A binder for this site has to cover exposed aromatic and aliphatic side chains while accommodating the charged groups scattered among them, all on a surface made mostly of helices. The target is the methylated-DNA-[protein]-cysteine S-methyltransferase DNA binding domain-containing protein, possibly just one domain of it, and the binder is a nanobody. Nothing here is measured: all structures and binding effects are computational predictions.

Target sequence: MLAMVADIPAGRVATYGDVAALLGSRGARAVGQVMARYGSDVPWWRVVRAGGRPPSGHAASARPHYEAEGVQLRPSDDADGYRIDLAASRWRP

Starting nanobody: EVQLVESGGGLVQPGGSLRLSCVGSGRTTSRSSMGWYRQAPGQEPEFLARIFLIGTLDYADSVKGRFTISRDLAKSTVYLQMDYLKPEDTAVYYCNAMPGRFGPVAWGQGTQVTVSS

Here is the predicted structure of the unmutated complex.
Amino acid sequence: MLAMVADIPAGRVATYGDVAALLGSRGARAVGQVMARYGSDVPWWRVVRAGGRPPSGHAASARPHYEAEGVQLRPSDDADGYRIDLAASRWRP
Amino acid sequence: EVQLVESGGGLVQPGGSLRLSCVGSGRTTSRSSMGWYRQAPGQEPEFLARIFLIGTLDYADSVKGRFTISRDLAKSTVYLQMDYLKPEDTAVYYCNAMPGRFGPVAWGQGTQVTVSS
């Protein structure tokens, strides 16, 4: 799982569901649990919630990474303030 | 307090090489992932490369194959080897230290790289 996250290119993102599907076994919740514990060792900001929501509790800290990597963002009215444009930036290996 | 100092910038001709160094205070390089970014005048900072604590390497596609990040933990130093330099690589180059998902990011002051004939 962590090796797959490490393979997500700069400028691209995957949802927790996308990662779970590529591993062929576990749901998005299980991916979220591993990311919460070990995410500091990988580009954790490239794994996002459904609908292009930034990682929970990390919208502000993740945003500079998206901007520096050319990830397309859209304004949002929710507490996060923005969404990742999945149509533009979704990783499909 | 975390301090990072970049060095190794300068003027180089197209096709040339430079090696940038980033020296971190204390145990910064052994406790943080270390990244390289650059910023040209009037532009947003651009991600180049990052080395994570466990040794995972991450490169922007725009520099993959030309730039190599490495570290020397004994010297508390992270390097960016830049080969086949082009005029569009002209920028101020910065390193940063990211101790985790929540800790404050520390930045160096930057070192100028100019690629011109």

Residues are numbered sequentially along each chain, not by an antibody scheme. Each candidate is made from, and compared with, the best design so far, called the reference.

At the start, the binder's framework residues Y37 and F47 rest on target A68. In CDR2, F52 covers target D41, V42 and P43, while CDR3 reaches target W44, W45, H58 and H65.

As long as D58N and F102M are included together, the binder is predicted to fall far below the reference. Binder D58, in CDR2, forms a salt bridge with target R46, and F102, in CDR3, lies against target H58. The candidate loses that charge and that aromatic ring at once, and cannot be placed confidently on the target. Neither change can be blamed separately.

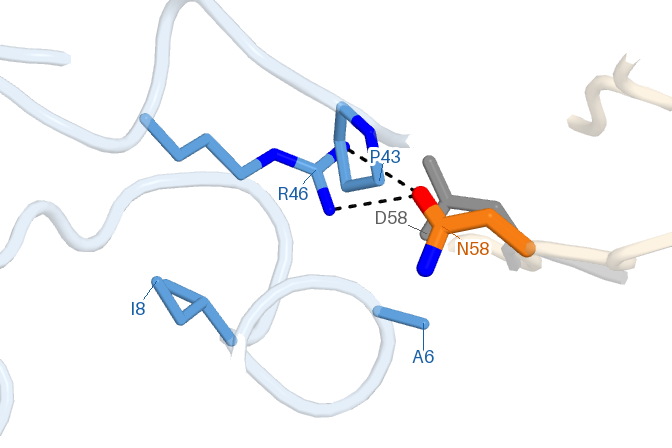
D58N near target P43 and R46; in close-ups, the old side chain is gray, the new one orange and target residues blue. Dashes in these pictures mark polar contacts in a single prediction; the discussion ignores those that don't recur across predictions.

The D58L variant probably binds much worse, by prediction. Leucine offers target R46 neither a charge nor a hydrogen-bond acceptor, and again no reliable complex emerges. Both replacements remove the carboxylate, which suggests that the salt bridge helps anchor the binder.

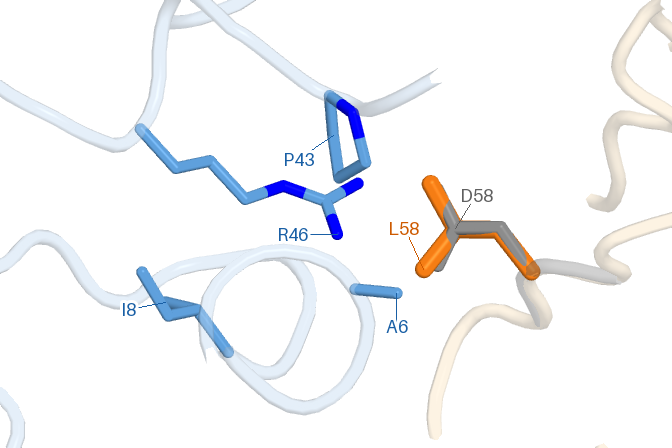
D58L laid onto the earlier design's pose, near target P43 and R46.

M98V with G100Y: a far worse binder, as modelled. In CDR3, M98 reaches target W45 and H65, while G100 grazes target S40. The candidate has no dependable pose. Valine's shorter reach or tyrosine's bulk could be responsible, but the pair does not tell us which.

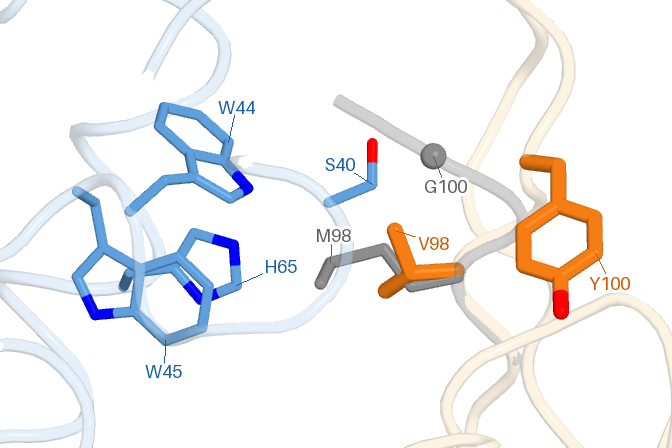
G100Y and M98V laid onto the earlier design's pose, with target S40, W44, W45 and H65.

P99L is predicted to be neutral for binding. Neither proline nor leucine at this CDR3 position keeps a contact with the target. Nearby, binder F102 gains target W44 and binder R101 leaves target H58, apparently an even trade. The starting design remains the reference.

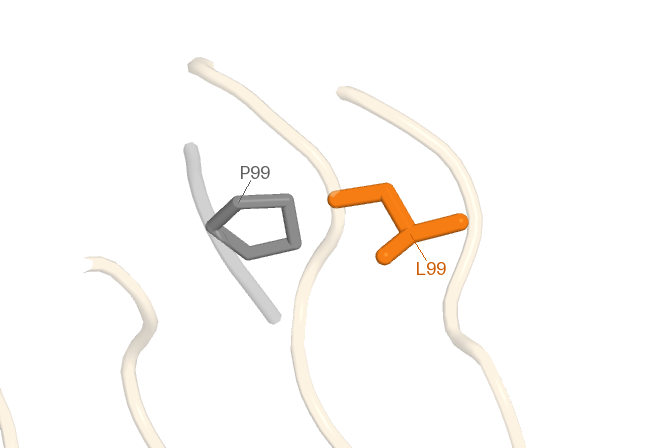
P99L, with no target residue close enough to draw.

With F52H and F102P in place, the binder is expected to underperform the reference badly. Binder F52 loses a nonpolar ring that covers target D41, V42 and P43, and F102 loses the one touching target H58. Histidine is more polar and proline constrains the backbone, so either might explain why no convincing pose is found.

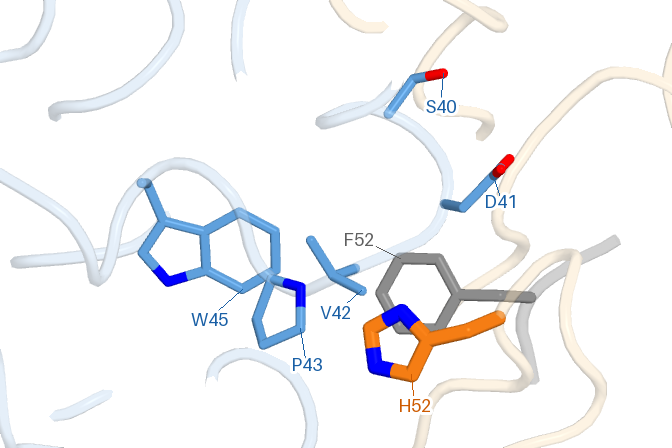
F52H beside target D41, V42, P43 and W45.

The Y59R variant probably binds worse, according to the prediction. This CDR2 tyrosine only brushes target A10, and arginine makes no lasting contact. Binder R101 also leaves target H58, but that happens harmlessly with P99L, so the contacts do not really explain the decline.

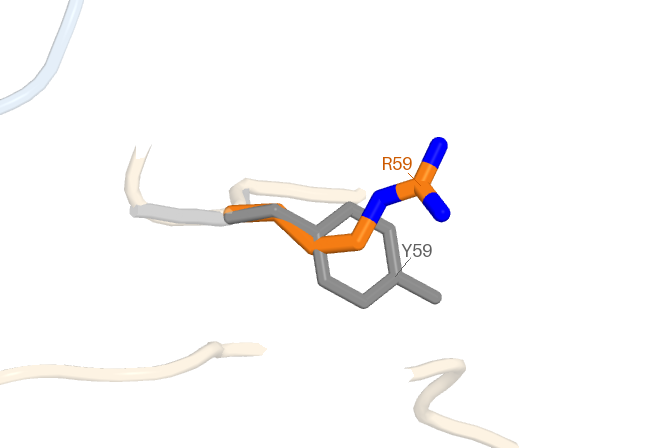
Y59R, with no target residue within drawing range.

V105L: a better predicted binder. Valine at this CDR3 position has no stable partner, whereas leucine, one carbon longer, packs against target H65. Binder M98 shifts from H65 to target W44, and F52 gains target W45. Binder R101 gives up target W44 and H58 but adds a hydrogen bond to the backbone of target R37. The extra reach plausibly lets the interface settle more snugly, and V105L enters the reference.

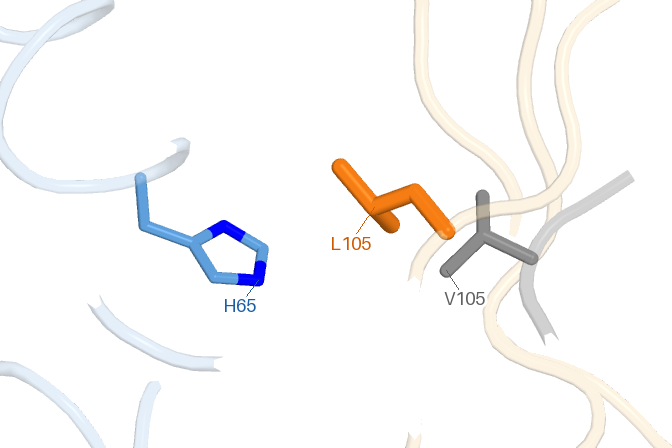
V105L beside target H65.

L53R with M98E is computed to be favorable for binding. In CDR2, a leucine that hardly meets target D41 becomes an arginine that forms a salt bridge with it. In CDR3, methionine's packing on target W44 and W45 gives way to a glutamate that still lies against W44 and hydrogen-bonds to both W44 and target H65, whose rings can donate such bonds. Binder R101 loses its bond to target R37. Both new side chains look complementary, though their contributions cannot be separated, and both are carried forward.

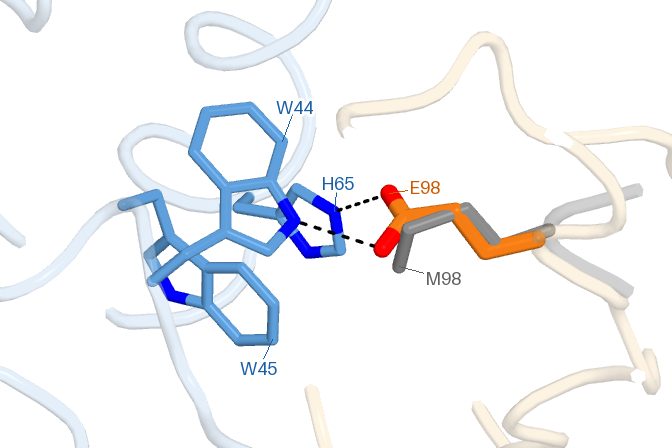
M98E with target W44, W45 and H65.

With I54L included, the binder is expected to track the reference closely. Both isomers pack against target D41 from CDR2, so the position of the branch seems to matter little. Isoleucine stays.

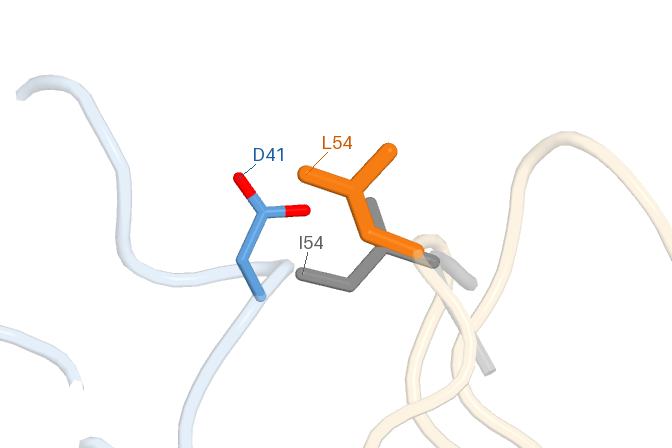
I54L beside target D41.

The R50P variant is predicted to bind far worse. Binder R50, at the start of CDR2, only skims target W45 and H65, yet with proline the binder has no confident placement. Such light contacts hardly explain this. Proline lacks a backbone NH and may disrupt the strand leading into the loop.

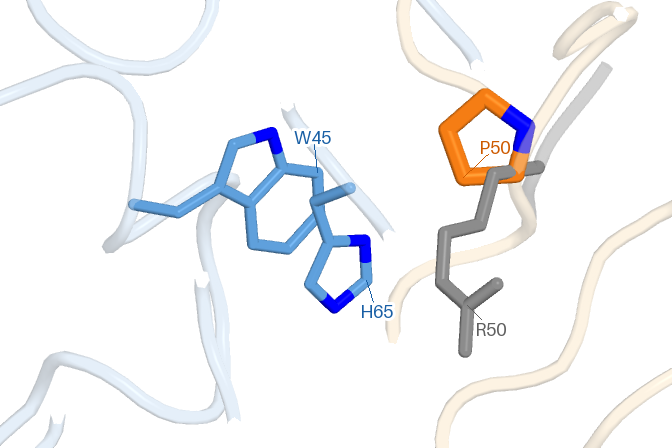
R50P laid onto the earlier design's pose, with target W45 and H65.

P99L, now on the reference carrying R53, E98 and L105: a better binder in the model. The leucine still has no steady target partner. However, binder R101 regains its bond to the backbone of target R37, and both packs on and hydrogen-bonds to target S40. Binder E98 loses its packing on target W44 and its bond to H65. Removing proline probably lets the loop rearrange in a way that pays off only among these new neighbors, so a neutral change can deserve retesting. P99L joins the reference.

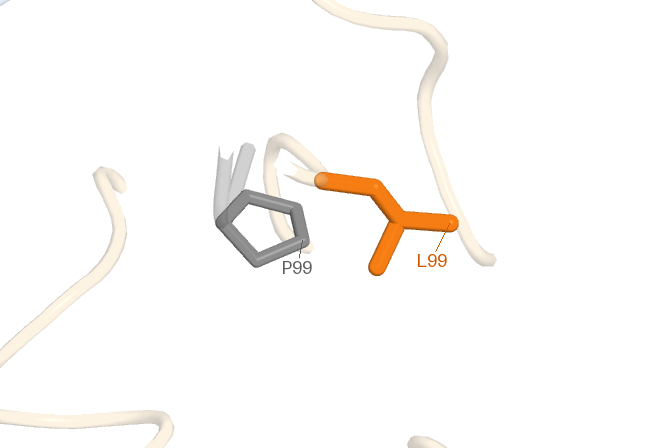
P99L in the updated binder, with no target residue near enough to show.

R53K with L105F is predicted to be strongly unfavorable. Lysine loses the salt bridge to target D41, while phenylalanine still meets target H65. Binder E98 loses its bond to target W44, and R101 its bonds to target R37 and S40. Binder R50 now contacts target W45 and pairs with E69, but also approaches the like-charged R46. The interface seems to shift, though this pair alone cannot show which change drives it.

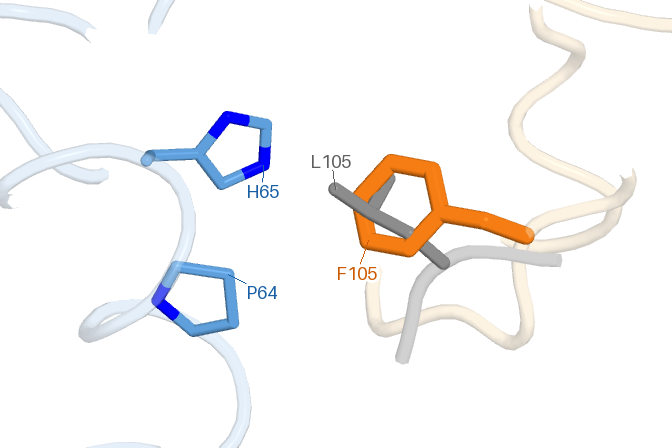
L105F beside target P64 and H65.

As long as G103A is present, the binder is expected to underperform the reference. Both residues make only glancing contact with target S61. Yet binder R101 lets go of target R37 and S40 and moves onto W44, while binder E98 recovers its earlier contacts with target W44 and H65. The added methyl may restrict a CDR3 shape that glycine permits.

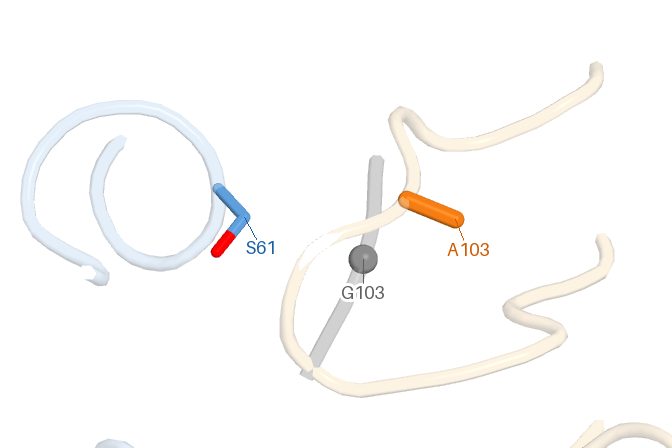
G103A beside target S61.

The R53S and F102L variant probably binds worse, as computed. Serine cannot keep the salt bridge to target D41. In the reference, binder F102 now nestles among target G39, S40, W44 and H58, with a backbone hydrogen bond to S61; leucine retains only a faint touch on S61. Binder R101 also loses its bonds to target A36, R37 and S40, and new contacts elsewhere apparently do not compensate. Either change could contribute.

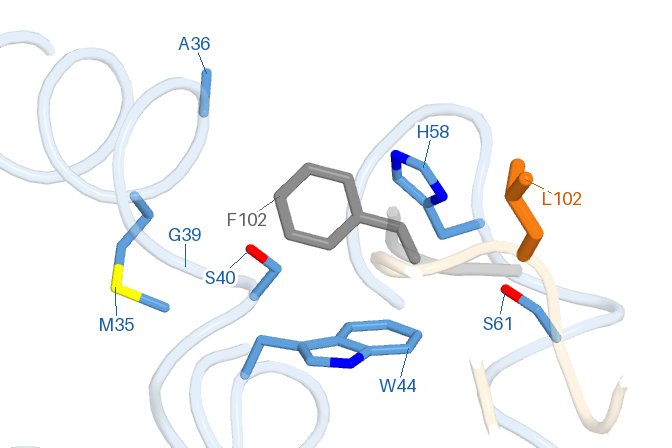
F102L with target G39, S40, W44, H58 and S61.

R53K alone: no real change in predicted binding. Lysine keeps the positive charge but scarcely reaches target D41, so that salt bridge appears dispensable. This also points to L105F, alone or in combination, as the source of the earlier large drop. Arginine is retained.

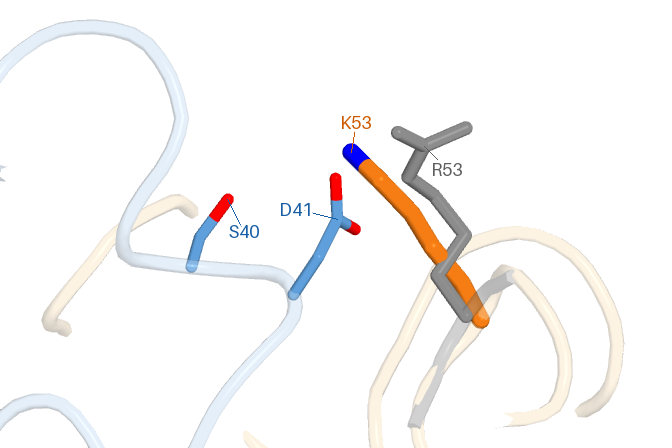
R53K near target S40 and D41.

F102M is neutral for binding in the model. Methionine packs among target A36, G39, W44 and H58, and its backbone hydrogen-bonds to S40, H58 and S61. Binder E98 picks up target S40 as R101 releases it. A long, flexible side chain can apparently stand in for the ring here. That casts suspicion on D58N in the first candidate, although the background differs. Phenylalanine stays.

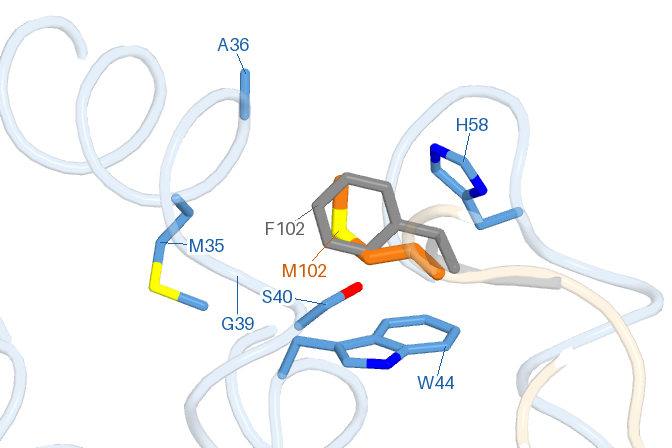
F102M with target A36, G39, W44 and H58.

With I54M included, the binder should stay close to the reference in predicted binding. Methionine rests on target D41 just as isoleucine and leucine do, suggesting a position tolerant of nonpolar shape. The reference is unchanged.

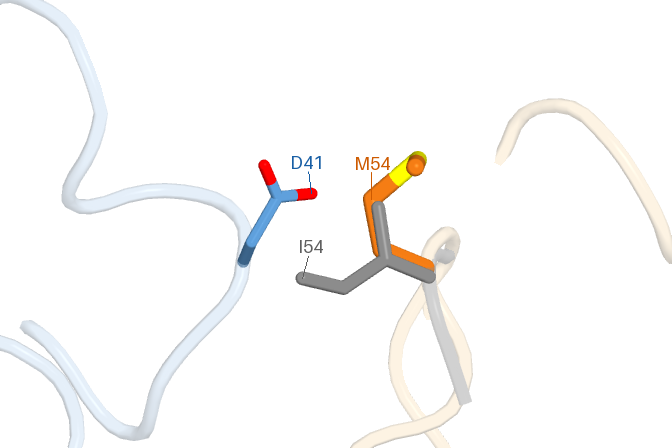
I54M beside target D41.

The F52L variant is predicted to bind much worse. Leucine keeps target V42 and P43 but loses D41 and W45. Binder R50 again moves against target W45, E69 and the like-charged R46. Being hydrophobic seems insufficient here: phenylalanine's broad face spans the whole patch, and the candidate containing the smaller histidine also fares poorly.

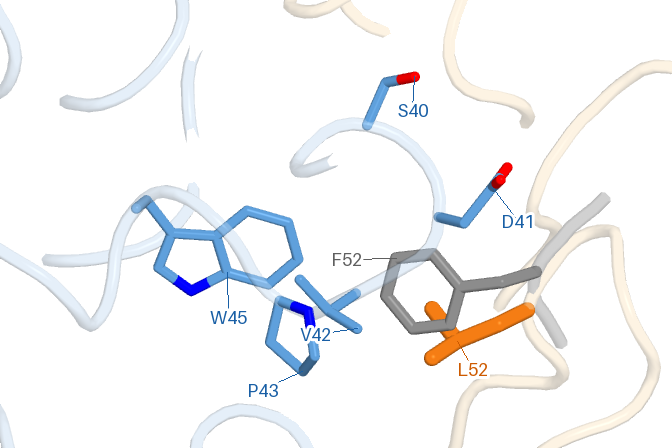
F52L with target D41, V42, P43 and W45.

L105T: a far worse binder, by prediction. Threonine, short and branched like the original valine, makes no sustained contact with target H65. Binder R101 trades its hydrogen bonds to target A36, R37 and S40 for packing on W44 and H58, and binder E98 bonds to target H65. Leucine seems to offer the fitting reach, with valine and threonine too short and phenylalanine perhaps too bulky.

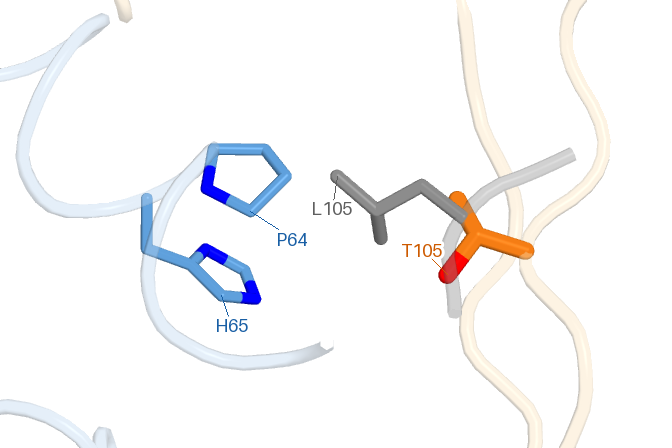
L105T near target P64 and H65.

The best design overall carries L53R, M98E, P99L and V105L. It is predicted to bind far better than the start, with a confidently modelled interface.

Final nanobody: EVQLVESGGGLVQPGGSLRLSCVGSGRTTSRSSMGWYRQAPGQEPEFLARIFRIGTLDYADSVKGRFTISRDLAKSTVYLQMDYLKPEDTAVYYCNAELGRFGPLAWGQGTQVTVSS

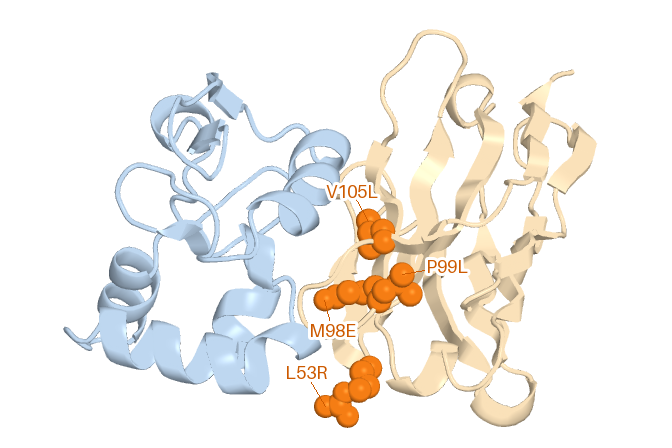
The final complex, with the target pale blue, the binder pale orange and side chains that differ from the start as orange spheres.

For this target, the predictions favor a binder with a carboxylate at position 58 facing target R46, a broad aromatic ring at 52 across target D41, V42, P43 and W45, and leucine at 105 against target H65. Binder position 102 accepts phenylalanine or methionine beside target W44 and H58. Glutamate at 98, bonded to target W44, is favored together with arginine at 53, though lysine serves about as well there. Position 54 tolerates several nonpolar side chains.

The predictions also favor a CDR3 with leucine at 99 and glycine at 103, in which R101 bonds to target A36, R37 and S40. Binder Y37 and F47 cover target A68, but their importance is untested. The changes to avoid are neutralizing binder D58, shrinking F52, making L105 shorter or probably bulkier, enlarging G103, and placing proline at 50 or arginine at 59.